Client: The target is a probable addiction module antidote protein from the Telluria group: METAENPVANDQFDIERIKALPKYEAADYLRTEEALVAFINEFLADSDATMFAEAILVACKAKGMTEVASKAGIARESLYKALRPQSQPRFDTILKVLHAIGLRLVVQPICAESSDRSLGNGTTS

The starting minibinder is: SPYAVVDADGNIVVALGGEALIVRPDGSIEARPSDAPGKESLAAKARLHIQIRRALEKNEEMSPEAKERVLDELRRRLQYRAERLAQ

Predicted structure:
């Protein structure tokens, strides 16, 4: 009696509900500027350039590939080819795309485990 | 924070605030729930999608078609978890 026959306790029921869900893409989570900025910054911190190019492509999809390509002055297919994982996009392409999605890069020093000190907020006192 | 990595046995471990999804090399998926799961930020959810795709590309046992099916299932499981936690 204690184990209710609820969906949580029944893997078969949960599997069927899971299969019925729509197919979500990474870009579906990046509809706000705050989420988009946080997402890009995670990949800048990672130092993996191939993941950064793919992250930019996801951001382009979130903003709309056709609109981004138009704003960046790049053909839509060329934008995709420049950012796919096997590509090494030129840095000026990265800057044009970021500007087209409403972002710019800023440089900050790398700090040890207390990296938030660069913001000028008081120290941990 | 949440992450996806390939372990020494070739499993993909998707760690989610104490919970985990484990993808074995043959593509089977096992869920390991937690008593007190945490929510992921929107940025972390998007990052996990990239990490999972990259982890699947490292697998040498699955066909490309099997990898696509596993990727789709993992995406749906992550969304189901997010909806459950939003209650």
């Amino acid at each position: 009696m204690e184990t209710a026959e609820n969906p949580v306790a029944n893997d078969q029921f949960d599997i069927e509900r899971i299969k019925a869900l729509p197919k979500y893409e990474a870009a579906d989570y990046l509809r706000t500027e705050e989420a988009l900025v946080a997402f890009i910054n995670e990949f800048l911190a990672d130092s993996d350039a191939t993941m950064f190019a793919e992250a930019i492509l996801v951001a382009c999809k979130a903003k709309g590939m056709t609109e981004v390509a138009s704003k960046a002055g790049i053909a839509r297919e060329s934008l995709y080819k420049a950012l796919r994982p096997q590509s090494q996009p030129r840095f000026d392409t990265i800057l044009k795309v970021l500007h087209a999605i409403g972002l710019r890069l800023v440089v900050q020093p790398i700090c040890a485990e207390s990296s938030d000190r660069s913001l000028g907020n008081g120290t941990t006192s | 924070s949440p992450y996806a990595v390939v372990d020494a046995d070739g499993n993909i471990v998707v760690a989610l605030g104490g919970e985990a999804l484990i993808v074995r090399p043959d593509g089977s998926i096992e869920a390991r729930p937690s008593d007190a799961p945490g929510k992921e930020s929107l940025a972390a959810k998007a990052r996990l999608h990239i990490q999972i795709r990259r982890a699947l590309e490292k697998n040498e046992e699955m066909s490309p078609e099997a990898k696509e099916r596993v990727l789709d299932e993992l995406r749906r499981r992550l969304q189901y978890r997010a909806e459950r936690l939003a209650q």

Where do they meet?

Consultant: Binder helix 1 lies against target Phe39, Phe43 and Met51, flanked by acidic Glu42 and Glu54. Helix 2 follows the target stretch from Asp14 to Tyr29. All structures and binding effects here come from a computer model, not from measurement. Each candidate is made from, and compared with, the best design so far, called the reference.

Client: What about p.Arg47Tyr with p.Arg77Lys? Binder Arg47 touches target Phe43 and forms a salt bridge with Glu42, while binder Arg77 rests on target Ile18.

Consultant: Predicted affinity falls sharply, and the model cannot place the binder reliably. Losing a positive charge beside Glu42 may be responsible, but the mutations cannot be judged separately.

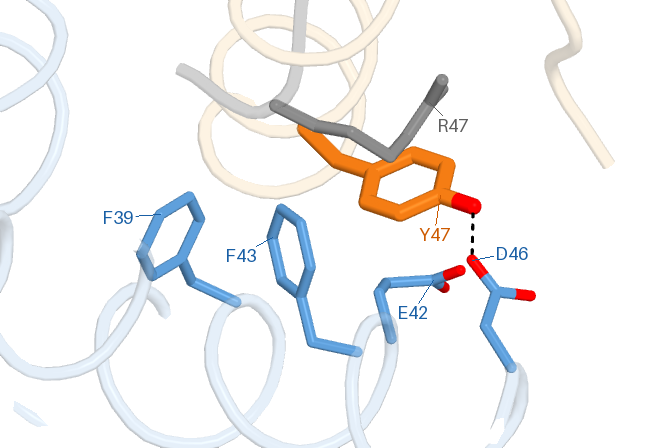
The site of p.Arg47Tyr, with the old side chain gray, the new one orange, and target Phe39, Glu42, Phe43 and Asp46 blue. In every panel, a dashed line is a polar contact in that particular model; the description keeps to bonds found in a majority of the models.

Client: Binder Tyr80 hydrogen-bonds to target Asp14 and lies against Arg17, Ile18 and Leu21. How does p.Tyr80Lys fare?

Consultant: It ranks far lower, with no dependable binding arrangement. A flexible, charged lysine probably cannot replace the ring's broad contact with those nonpolar side chains.

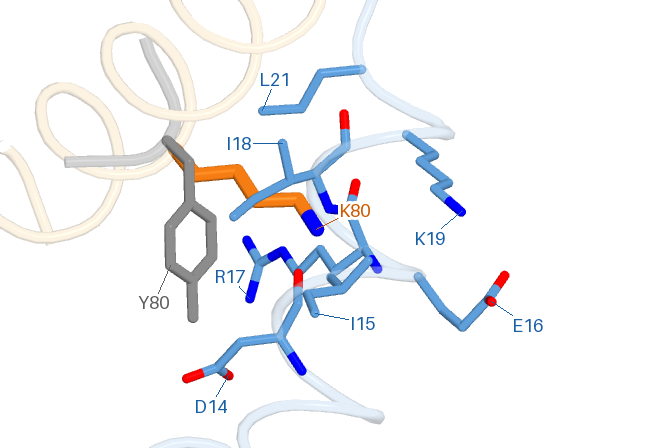
The p.Tyr80Lys candidate laid onto the reference pose, near target Asp14, Arg17, Ile18 and Leu21.

Client: And p.Glu83Ile? That glutamate forms a salt bridge with target Arg17.

Consultant: It is predicted to strengthen binding and becomes the reference. Ile83 gives up the bridge and meets target Leu21, while binder Arg47 gains a bridge to target Asp46. Either new contact might contribute.

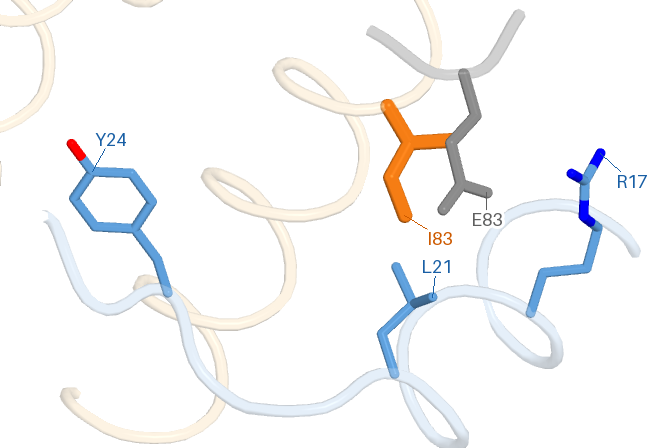
The site of p.Glu83Ile, with target Arg17, Leu21 and Tyr24.

Client: What of p.Gly38Ala with p.Lys45Ser? Binder Gly38, in a loop, has no lasting target contact, and Lys45 in helix 1 now leans on target Tyr24.

Consultant: The pair ranks higher, and both are carried forward. Ala38 still has no stable partner, and Ser45 only grazes Tyr24. The contacts do not explain the gain, and neither mutation can take the credit alone.

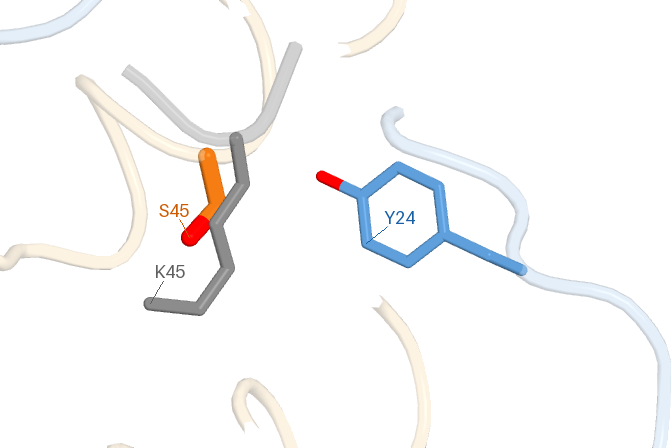
The site of p.Lys45Ser, beside target Tyr24.

Client: Binder Arg75 bridges to target Glu25 and hydrogen-bonds to the Tyr24 backbone, but sits near the positive Lys23. What does p.Arg75Asp do?

Consultant: Predicted affinity is about unchanged, so the reference stays. Asp75 merely brushes target Lys23 and Tyr24. Relief of charge repulsion may offset the lost bonds.

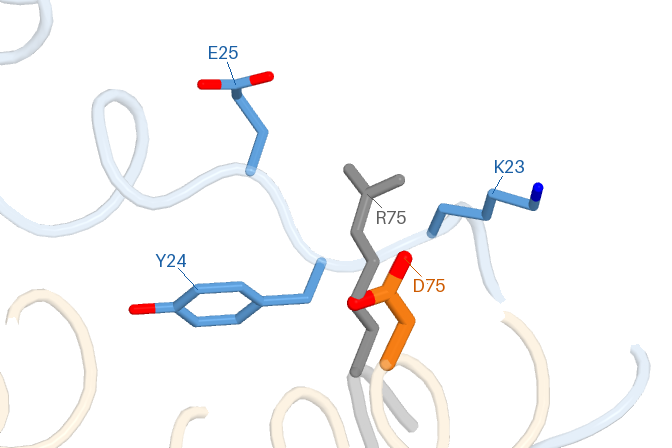
The site of p.Arg75Asp, with target Lys23, Tyr24 and Glu25.

Client: How about p.Ile50Met? This helix 1 isoleucine nestles among target Phe39, Phe43, Met51, Glu54 and Ala55.

Consultant: The calculation disfavors it. Methionine reaches the same neighbors, so the contacts offer no clear cause. Perhaps the stiffer, branched isoleucine fits this patch better.

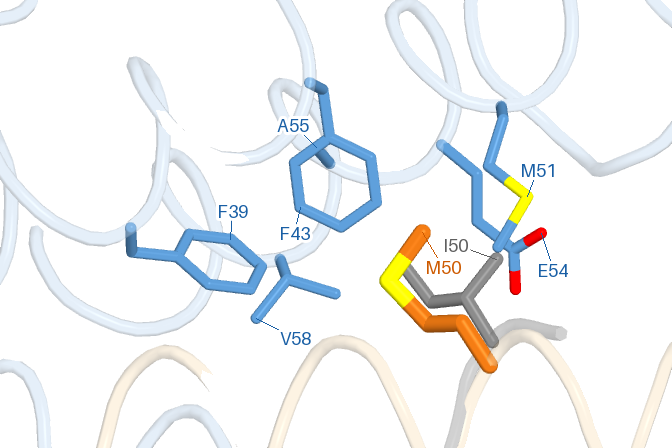
The site of p.Ile50Met, among target Phe39, Phe43, Met51, Glu54 and Ala55.

Client: Binder Arg54 hydrogen-bonds to target Thr50 and lies along Met51. What happens with p.Arg54Glu?

Consultant: It is predicted to weaken binding greatly, and no trustworthy pose emerges. Glutamate cannot donate those hydrogen bonds, and nearby target Glu54 probably repels it.

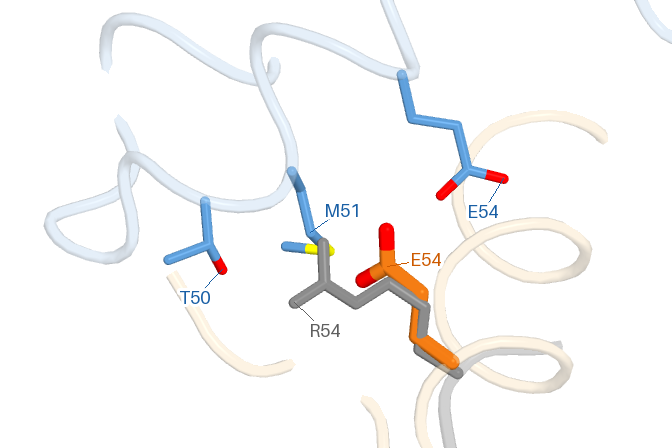
The p.Arg54Glu candidate laid onto the reference pose, near target Thr50, Met51 and Glu54.

Client: And p.Leu78Val, where the helix 2 leucine touches target Tyr24?

Consultant: By the model, this candidate is much less likely to bind, and its placement is uncertain. Valine may be too short to support the tyrosine ring, and it is also less suited to a helix.

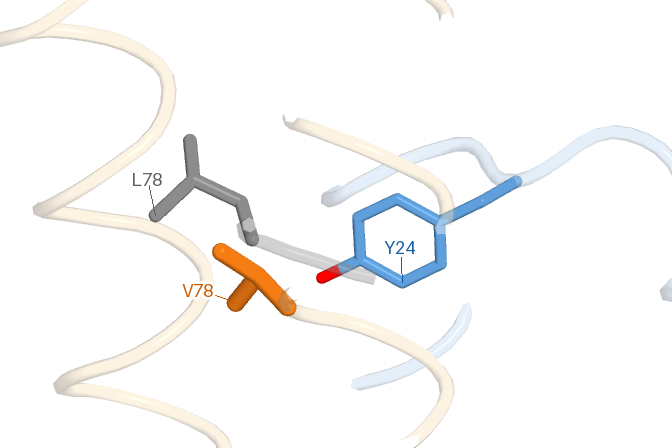
The site of p.Leu78Val, beside target Tyr24.

Client: Binder Ala46 touches target Phe39, and its backbone hydrogen-bonds to target Tyr24. What follows from p.Ala46Val?

Consultant: It ranks far lower. Val46 reaches target Phe39 and Phe43, but the binder shifts, the hydrogen bond disappears, and binder His49 leaves Tyr24. The extra bulk seems to pry apart a close fit.

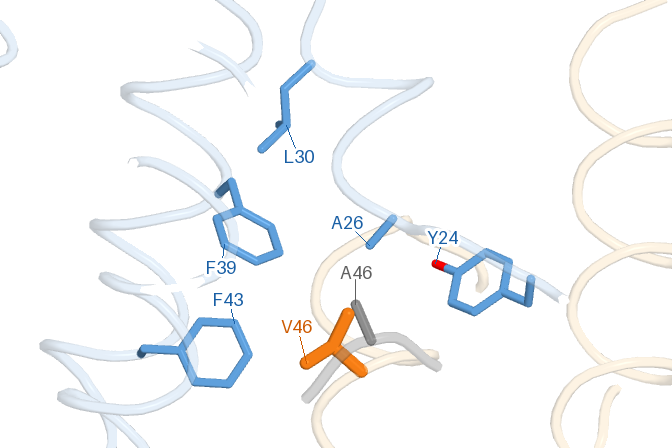
The site of p.Ala46Val, with target Tyr24, Ala26, Leu30, Phe39 and Phe43.

Client: What about p.Ser45Leu? The serine only skims target Tyr24.

Consultant: Predicted affinity rises, making this the reference. Leu45 also only skims Tyr24, so direct contact does not explain it. Elsewhere, binder Arg47 switches its salt bridge from target Glu42 to Asp46, and binder Ile83 eases off target Leu21. Leucine's stronger helical preference might steady helix 1.

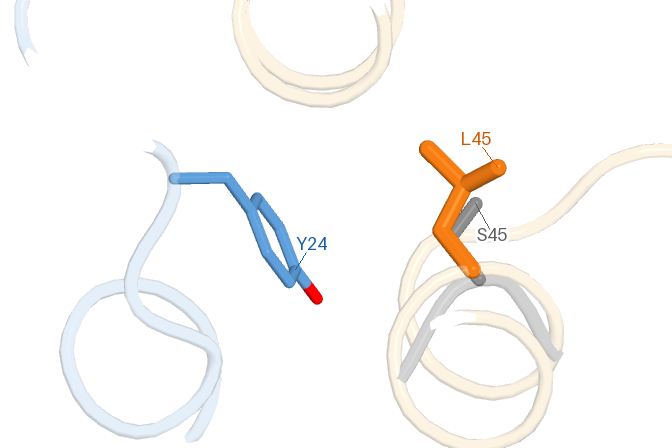
The site of p.Ser45Leu, beside target Tyr24.

Client: Binder Arg76 lies across target Ile18, Lys19 and Lys23 and hydrogen-bonds to the Leu21 backbone. How does p.Arg76Val compare?

Consultant: It is predicted to weaken binding. Valine keeps Ile18 and Lys19 but loses Lys23 and the Leu21 bond, and binder Arg75 loses its bonds to the target Tyr24 backbone. Arginine's reach probably helps hold this target loop in place.

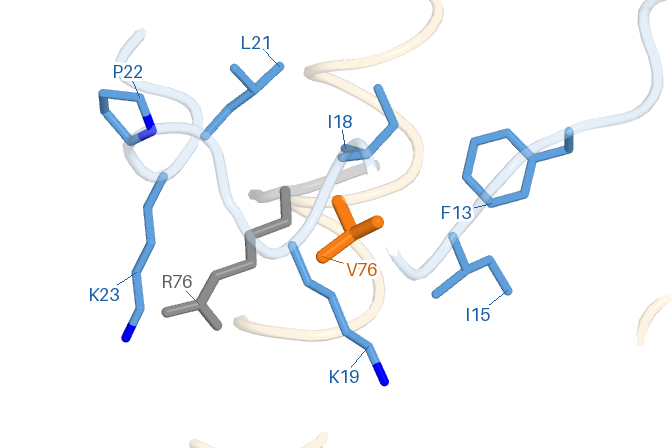
The site of p.Arg76Val, with target Ile18, Lys19, Leu21 and Lys23.

Client: Binder Ile83 now makes only glancing contact with target Leu21 and Tyr29. What if p.Ile83Glu restores the original residue?

Consultant: The two rank about level, and the reference keeps isoleucine. Glu83 brushes target Leu21, Pro22 and Tyr29 without regaining the Arg17 bridge. Isoleucine's earlier advantage apparently depends on the surrounding sequence.

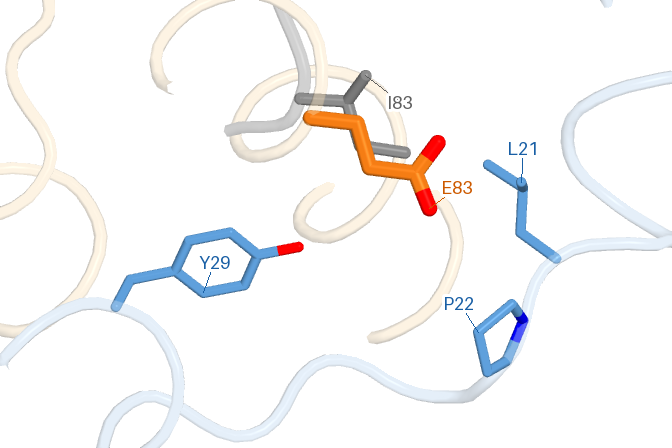
The site of p.Ile83Glu, with target Leu21, Pro22 and Tyr29.

Client: And p.Asp72Glu? This helix 2 aspartate forms a salt bridge with target Lys23.

Consultant: Predicted affinity falls. Glu72 keeps both the contact and the bridge, leaving the cause unclear. A longer, more flexible side chain may cost more to hold in position.

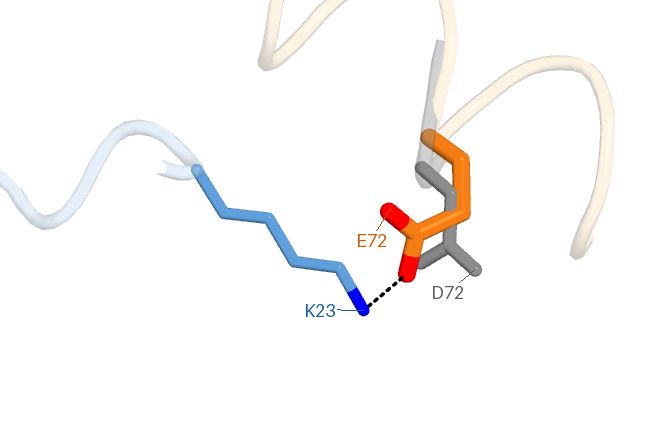
The site of p.Asp72Glu, beside target Lys23.

Client: Consider p.Gln79Glu with p.Tyr80His. Binder Gln79 touches target Leu21, Pro22 and Tyr24 and hydrogen-bonds to Tyr29. Binder Tyr80 covers target Ile18 and Leu21 and bonds to Asp14.

Consultant: The calculation strongly disfavors the pair and finds no convincing complex. Glutamate may bury a charge, while histidine offers less nonpolar surface. That fits the lysine result at position 80, though either mutation could be responsible here.

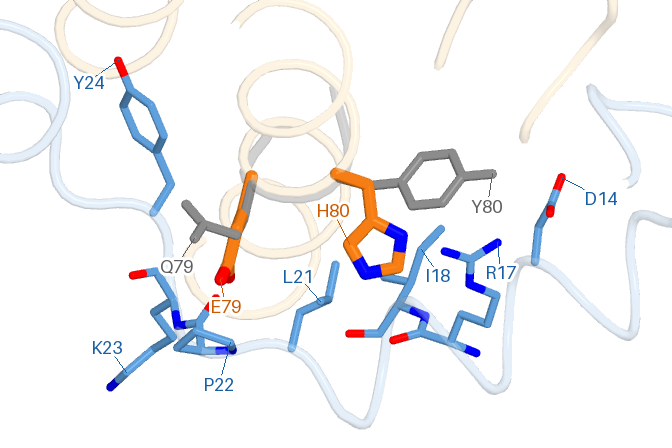
The candidate with p.Gln79Glu and p.Tyr80His laid onto the reference pose, near target Asp14, Ile18, Leu21, Pro22 and Tyr24.

Client: What about p.Arg76Ile with p.Arg84Asn? Binder Arg76 still contacts target Ile18, Lys19, Lys23 and the Leu21 backbone, whereas binder Arg84 has no regular target partner.

Consultant: This candidate ranks far lower. Ile76 loses the same contacts as valine, and Asn84 remains unengaged. The missing Leu21 bond is again a plausible cause, but the larger drop could involve either mutation.

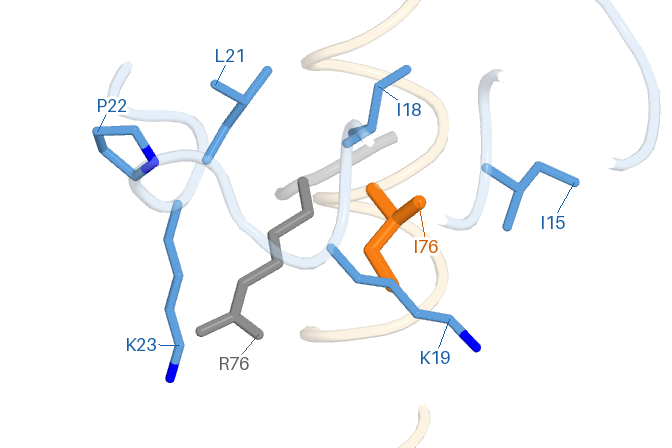
The site of p.Arg76Ile, with target Ile18, Lys19, Leu21 and Lys23.

Client: How does p.Ala46Gly fare? The alanine still touches target Phe39 and bonds through its backbone to Tyr24.

Consultant: The calculation favors it, and it becomes the reference. Gly46 keeps the hydrogen bond and gives up the Phe39 contact. Together with the valine result, this suggests that little room is available here, so smallness may outweigh glycine's usual cost in a helix.

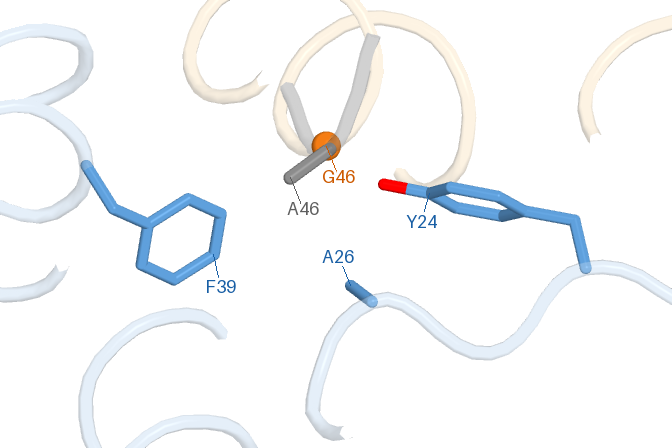
The site of p.Ala46Gly, with target Tyr24, Ala26 and Phe39.

Client: And p.Ser41Lys with p.Arg77Phe? Binder Ser41, in a loop, just reaches target Glu42, and binder Arg77 now grazes target Ile18.

Consultant: Predicted affinity falls steeply. Lys41 finds no lasting partner, and Phe77 still only grazes Ile18. Binder Lys39 gains a bridge to target Glu34, while binder Ala43 leaves target Glu42. These changes neither explain so large a drop nor single out one mutation.

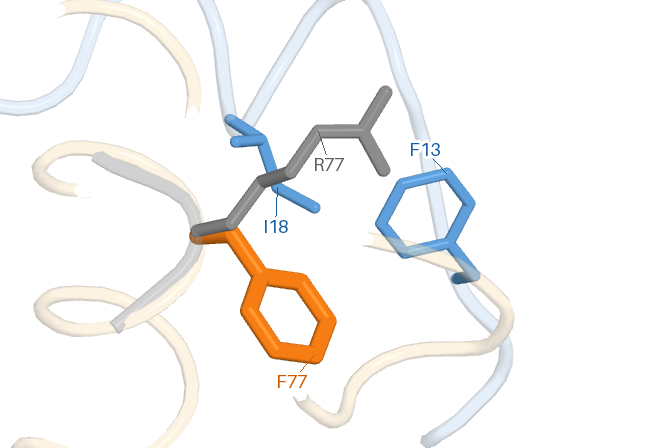
The site of p.Arg77Phe, with target Phe13 and Ile18.

Client: Which design comes out best overall?

Consultant: The one carrying p.Gly38Ala, p.Lys45Leu, p.Ala46Gly and p.Glu83Ile. It ranks far higher than the start, and its interface is predicted with confidence. Its sequence is: SPYAVVDADGNIVVALGGEALIVRPDGSIEARPSDAPAKESLAALGRLHIQIRRALEKNEEMSPEAKERVLDELRRRLQYRAIRLAQ

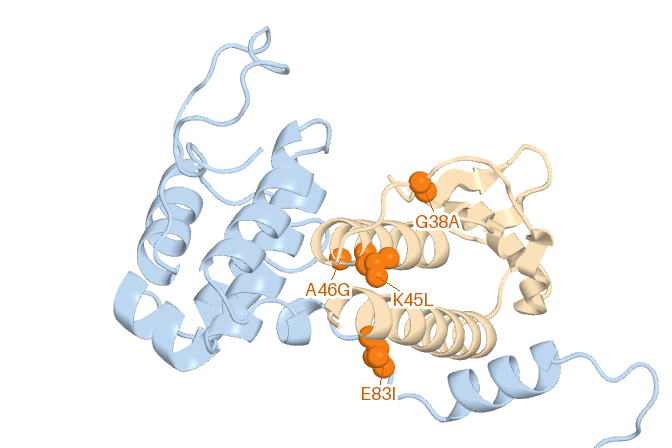
The whole final complex, with the target pale blue, the binder pale orange, and side chains that differ from the start as orange spheres.

Client: So what does this target want from a binder?

Consultant: On binder helix 1, the predictions favor glycine at 46, with its backbone bonded to target Tyr24, and isoleucine at 50 against target Phe43 and Met51. Arginines at 47 and 54 complement the target's acidic Asp46, Asp48 and Glu54. Leucine is favored over serine at binder position 45, perhaps indirectly.

On helix 2, they favor Asp72 paired with target Lys23, Arg76 reaching the target Leu21 backbone, Leu78 against target Tyr24, and Tyr80 covering target Ile18 and Leu21. Binder Gln79 bonds to target Tyr29, though its contribution, like that of binder Arg47, is never isolated. Binder positions 75 and 83 appear more tolerant.

The predictions argue against bulk at 46, negative charge at 54, short branched residues at 76 or 78, and lysine at 80. Even conservative swaps at 50 and 72 rank lower despite keeping the same partners.